The target is the flagellar basal-body rod protein FlgC from Verrucomicrobiota: MVEILSGIRTTASALTAERTRLDVIAENIANAQTTRGPDGGPYRRRVVVFETVLQNAVGRAGPGEAPAAVRVARIQTDPRPLLLVYRPGHPDADANGMVAMPNINVHEEMADLIAASRAYEANLAVVKNARAMAMQTLAIGKR

The starting binder is a nanobody, numbered sequentially along its chain: QVQLVESGGGLVQPGRSLRLSCAASGYTFRPILMAWYRQAPGKQRELVASILKTGSSKYADSVKGRFTISRDNGKNTVYLQMNSLKPEDTAVYYCNVMGTDYWGQGTQVTVSS

Predicted starting complex, target first:
């Protein structure tokens, strides 16, 4: 029971982190063509940075100690340069007909979206199964 | 082959509501990210709202607070509830699996007194 509950907490942390990653990837896809974002310049790709609680930093002694949870440390801007694309009719084109486009490859973002979705669904299934087992154990214990 | 079918458009007076539906068929898996776009005459197609299979949604500023996107993952259906409609909401509304070329044929929404 304790190991199941500890595993649920670790998996729930991962679930929250992957939900955040899904949201950021969806925003990148939605803004892949945004040449004028909220700050007036082209949208820049955002990246979720994950962190784990260091095992040594938690100072665990017994075999019942859970491993470090994964969480979102920060959301940061991808520092790679914008893509210059020839679009002479574009409202944001310069004198040479070049537009600064977001530094986003939609195919790569879609692949990341699929991977994040799979991780999210896997973690969700773990939580649901562990909850179902805990509820079944509690029902037996009542009798 | 993926097919998207929009419905629910029509002619309404300003301040009224419409609910658009998009039924997806031919999928072997559920789409992760669905969107509604609109295109007014003489204008470029613009994103109205998007929704992840998790239920997380985003909106264009021009419709925030008035429109609500939702989805039924069991039916592969996406909805757009449009309240407090304005003449500037007049457009053809399209459903899209975001990040792909899978588009519906569109449904006309006209807001006119």

The site is mostly helical. One stretch of the target supplies Arg19, Leu22, Asp23, Ala26, Ile29 and Ala30, and another supplies Met110, Leu113, Ile114, Ser117, Tyr120 and Glu121. All structures and binding changes here are computed, not measured. Each variant is compared with the template, the best design up to that point.

Is predicted binding gained or reduced with Lys53Tyr? Gained. In the binder's CDR2, lysine forms a salt bridge with target Glu121. Tyrosine packs against and hydrogen-bonds to Ser117 and Glu121, while binder Arg30 picks up the salt bridge. The ring seems to add a fuller fit without sacrificing the charge pairing. This becomes the template.

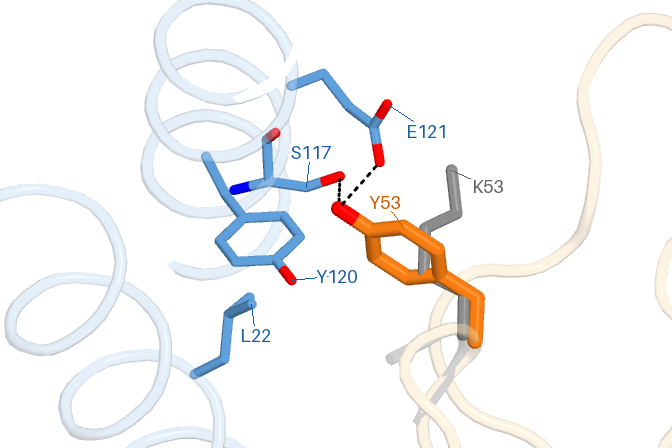
Lys53Tyr near Ser117 and Glu121, with the old side chain gray, the new one orange and target residues blue. These views use one predicted model apiece and draw its polar contacts as dashes; the description keeps to bonds found in a majority of the models.

Is Leu52Trp positive, negative or null for predicted affinity? Strongly negative. This CDR2 leucine nestles against target Leu22, Asp23 and Ala26. With tryptophan, no reliable binding position emerges, perhaps because the ring is too bulky for the space.

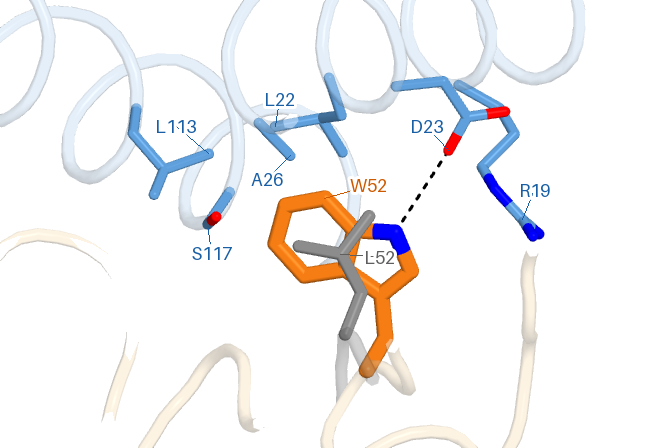
Leu52Trp near target Leu22, Asp23 and Ala26.

Does Lys58Arg lose or gain modelled affinity? Neither, so lysine stays. Here in CDR2, lysine only grazes target Glu27. Arginine packs against Ala26 and Glu27 and forms a salt bridge with Asp23, but binder Met98 loses touch with Ala30. The changes may cancel out.

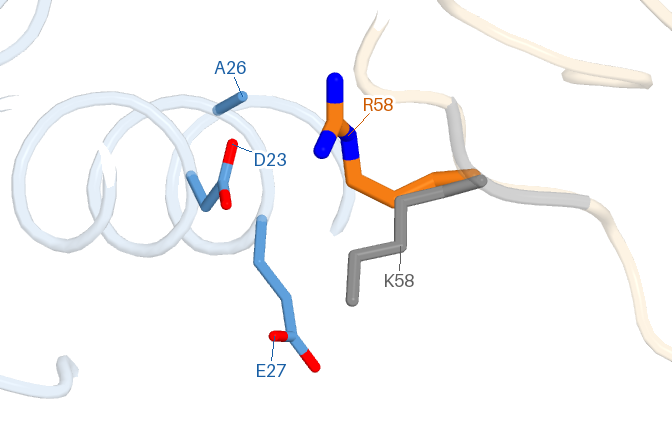
Lys58Arg near target Asp23, Ala26 and Glu27.

If the binder carried Ile32Ser, would its predicted binding get stronger? No, it would weaken sharply. In CDR1, isoleucine covers target Leu113, Ile114 and Ser117. Serine still meets Leu113 and hydrogen-bonds to Ser117, but gives up Ile114, and binder Tyr53 loses hydrogen bonds to Ser117 and Glu121. A small polar group looks like poor cover for this greasy patch.

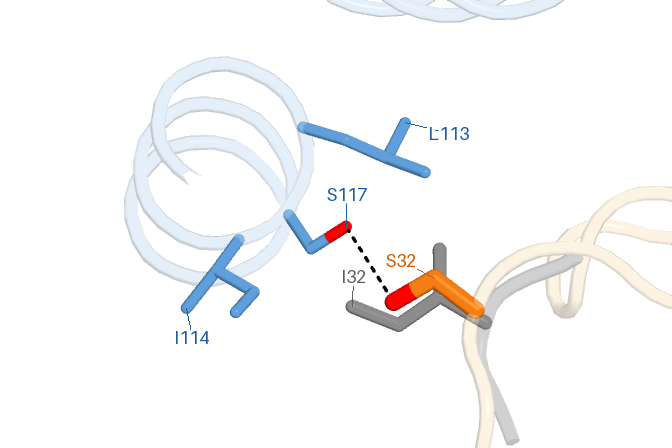
Ile32Ser near target Leu113, Ile114 and Ser117.

Does the Thr54Ala variant hold the target more tightly in the model? Seemingly not; its grip loosens greatly. The CDR2 threonine rests against target Tyr120, and with alanine the binder has no dependable placement. Threonine's branched shape or its hydroxyl may be needed here.

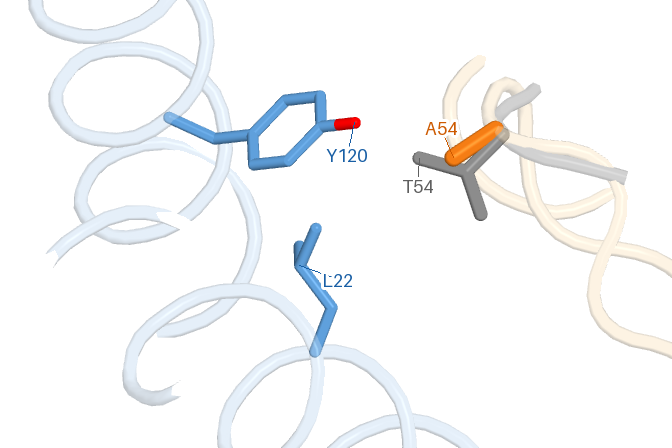
Thr54Ala, laid onto the template's pose, near target Leu22 and Tyr120.

Is computed binding gained or reduced with Ile32Met? Reduced. Methionine keeps target Leu113 and Ile114 but misses Ser117, and binder Leu33 slips off Leu113. Being hydrophobic is apparently not enough, and isoleucine's compact shape may count too.

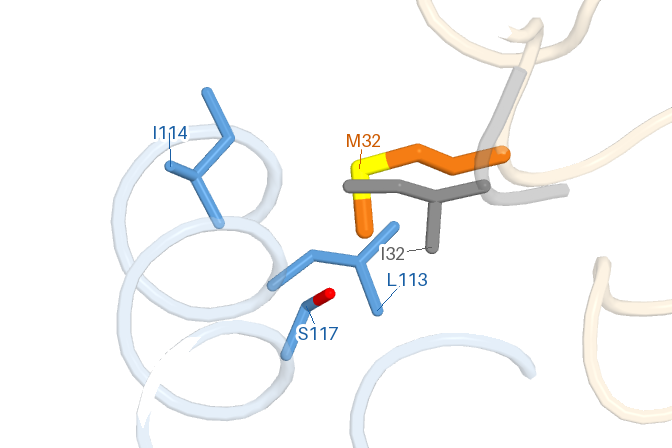
Ile32Met near target Leu113, Ile114 and Ser117.

How does Met98Ile rate for predicted affinity? Strongly negative. At this CDR3 position, both side chains pack against target Ile29 and Ala30, though binder Tyr53 stops packing against Ser117 in the variant. That small change hardly explains so large a drop.

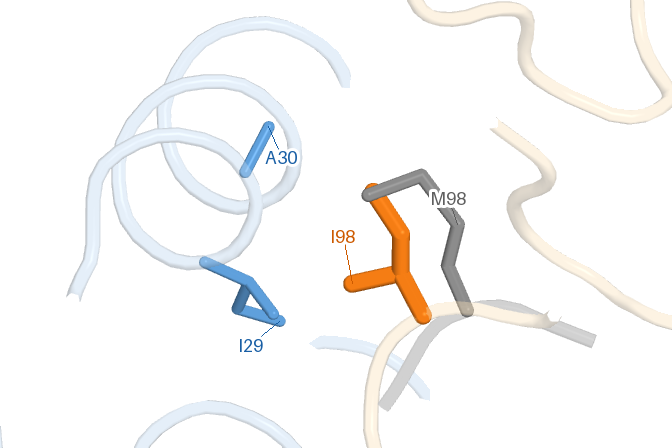
Met98Ile near target Ile29 and Ala30.

Does Phe29Ser lose or gain affinity in the model? It gains, and becomes the template. Neither side chain at this CDR1 position makes lasting contact with the target, so the effect is probably indirect, perhaps through loop shape. Binder Tyr37, in the framework, gains a hydrogen bond to the backbone of target Ala30. Binder Met98 moves from Ile29 and Ala30 to Leu113, which binder Leu33 no longer touches.

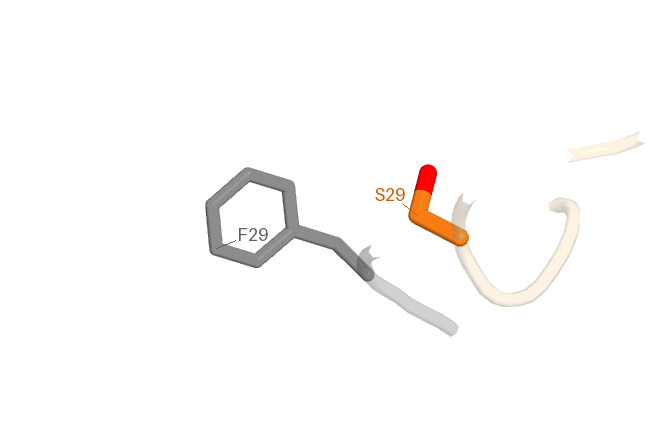
Phe29Ser, with no target residue close enough to be drawn.

With Leu33Tyr, would modelled binding get stronger? No, it would weaken. This CDR1 leucine sits against target Ala26 and Ile29. Tyrosine keeps Ile29 and reaches Met110 and Leu113, but leaves Ala26, while binder Leu52 comes away from Asp23. The larger ring may disturb the fit along that helix.

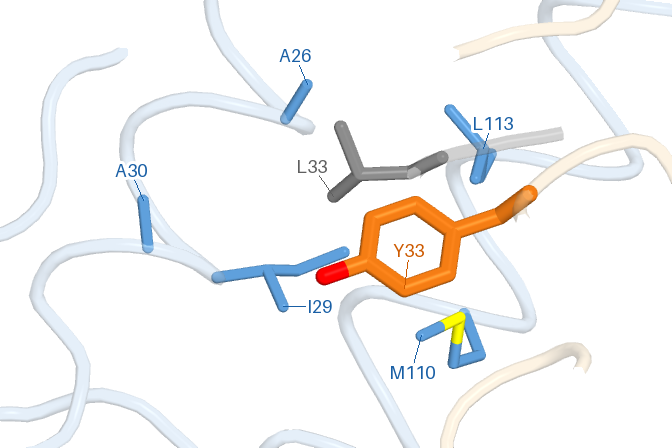
Leu33Tyr near target Ala26, Ile29, Met110 and Leu113.

Is the Ile32Trp variant predicted to hold on more tightly? Seemingly not; its grip loosens. Isoleucine now packs against target Leu113 and Ile114. Tryptophan keeps Leu113, abandons Ile114, reaches Glu121 and hydrogen-bonds to Ser117. Binder Tyr53 loses hydrogen bonds to Ser117 and Glu121, along with its packing on Glu121. Like serine, tryptophan seems to compete with Tyr53 for its partners.

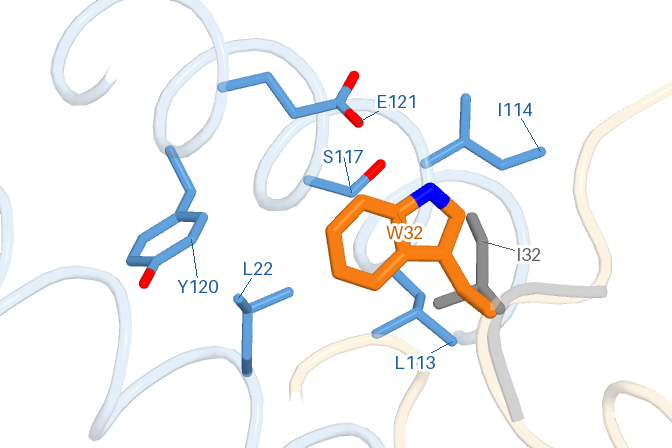
Ile32Trp near target Leu113, Ile114, Ser117 and Glu121.

Is predicted binding gained or reduced with Arg30Lys? Neither; it is about the same, and arginine stays. In the current template, this CDR1 arginine merely brushes target Glu121, and lysine makes no persistent contact. There is probably little to lose.

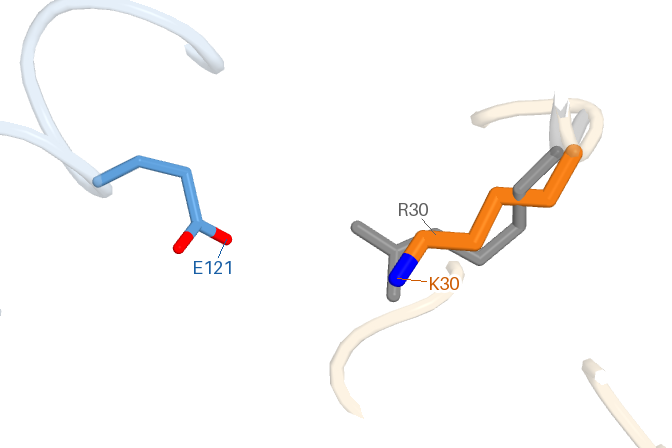
Arg30Lys near target Glu121.

Is Thr54Asp positive, negative or null for computed affinity? Strongly negative. Threonine's contact with target Tyr120 gives way to a complex the model cannot place with confidence. Aspartate is similar in size, but a charged group without threonine's methyl probably suits the aromatic ring poorly.

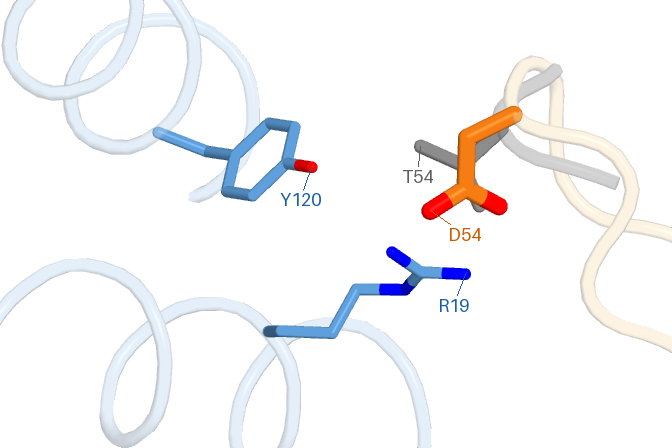
Thr54Asp, laid onto the template's pose, near target Arg19 and Tyr120.

Does Thr54Glu lose or gain predicted affinity? It loses a great deal. Glutamate trades packing on target Tyr120 for a salt bridge with Arg19. Binder Ser56 switches its hydrogen bond from Asp23 to Arg19, and binder Leu52 also loses Asp23. Taken with alanine and aspartate, this suggests that threonine's fit against Tyr120 helps seat CDR2.

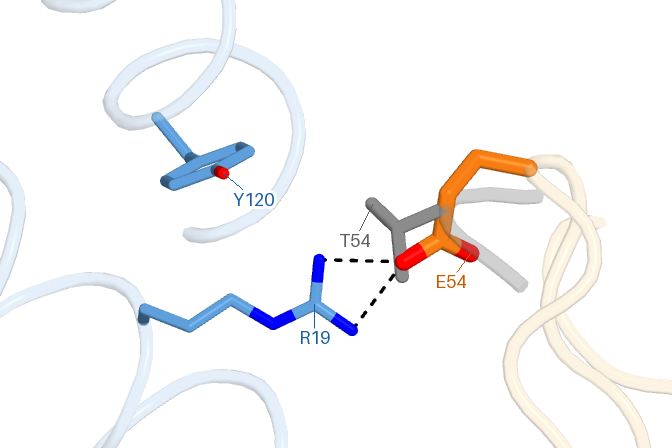
Thr54Glu near target Arg19 and Tyr120.

If the binder carried Ser56Arg, would its computed binding get stronger? No, it would stay about the same, so serine remains. The CDR2 serine hydrogen-bonds to target Asp23. Arginine makes a salt bridge there and packs against Asp23 and Arg19, but brings its positive charge close to that of Arg19, and binder Leu52 loses Asp23. These costs may offset the attraction.

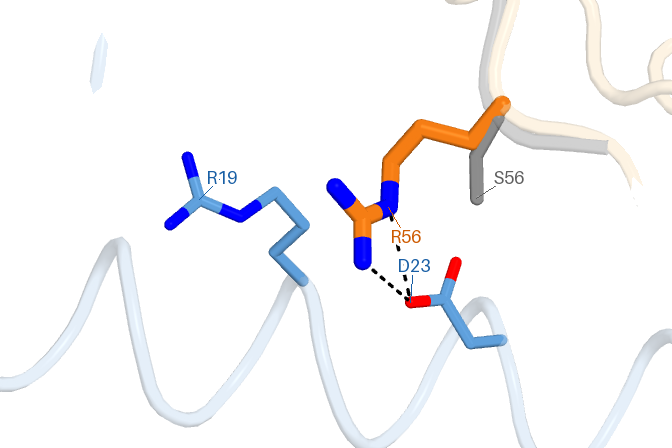
Ser56Arg near target Arg19 and Asp23.

With Ser29 in place, does Met98Ile hold the target more tightly in the model? Seemingly not; its grip loosens greatly. Methionine now packs against target Leu113, whereas isoleucine only skims Ile29 and Met110. Binder Tyr37 loses its hydrogen bond to Ala30, though the backbone of binder Thr54 gains one to Arg19. The loss in both templates suggests that this position prefers a flexible, unbranched chain.

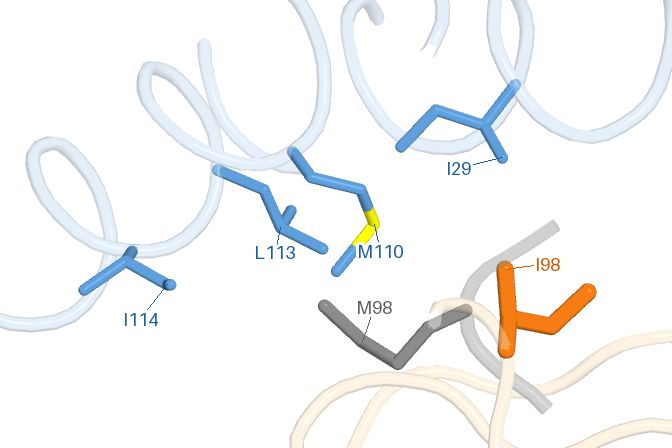
Met98Ile near target Ile29, Met110 and Leu113.

The best design is Phe29Ser/Lys53Tyr, with a confidently modelled interface and far better predicted binding than the start: QVQLVESGGGLVQPGRSLRLSCAASGYTSRPILMAWYRQAPGKQRELVASILYTGSSKYADSVKGRFTISRDNGKNTVYLQMNSLKPEDTAVYYCNVMGTDYWGQGTQVTVSS

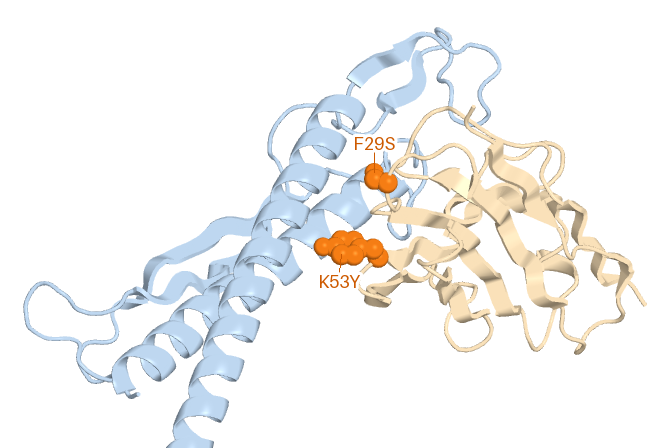
The final complex, with the target pale blue, the binder pale orange and the side chains at Phe29Ser/Lys53Tyr as orange spheres.

The predictions favor a binder that lays medium-sized hydrophobic side chains along the target's helices: Ile32 against Leu113 and Ile114, Leu33 against Ala26 and Ile29, Leu52 against Leu22, Asp23 and Ala26, and unbranched Met98 against Leu113. They also favor Thr54 beside target Tyr120, and Tyr53 both packing against and hydrogen-bonding to Ser117 and Glu121. Binder position 29 does better with serine than phenylalanine, despite lying off the interface.

Binder positions 30, 56 and 58 tolerate the swaps tried, but new salt bridges to target Asp23 bring no predicted gain. The changes to avoid, by these predictions, are large rings at binder positions 32, 33 and 52, serine or methionine at 32, alanine or acidic residues at 54, and isoleucine at 98.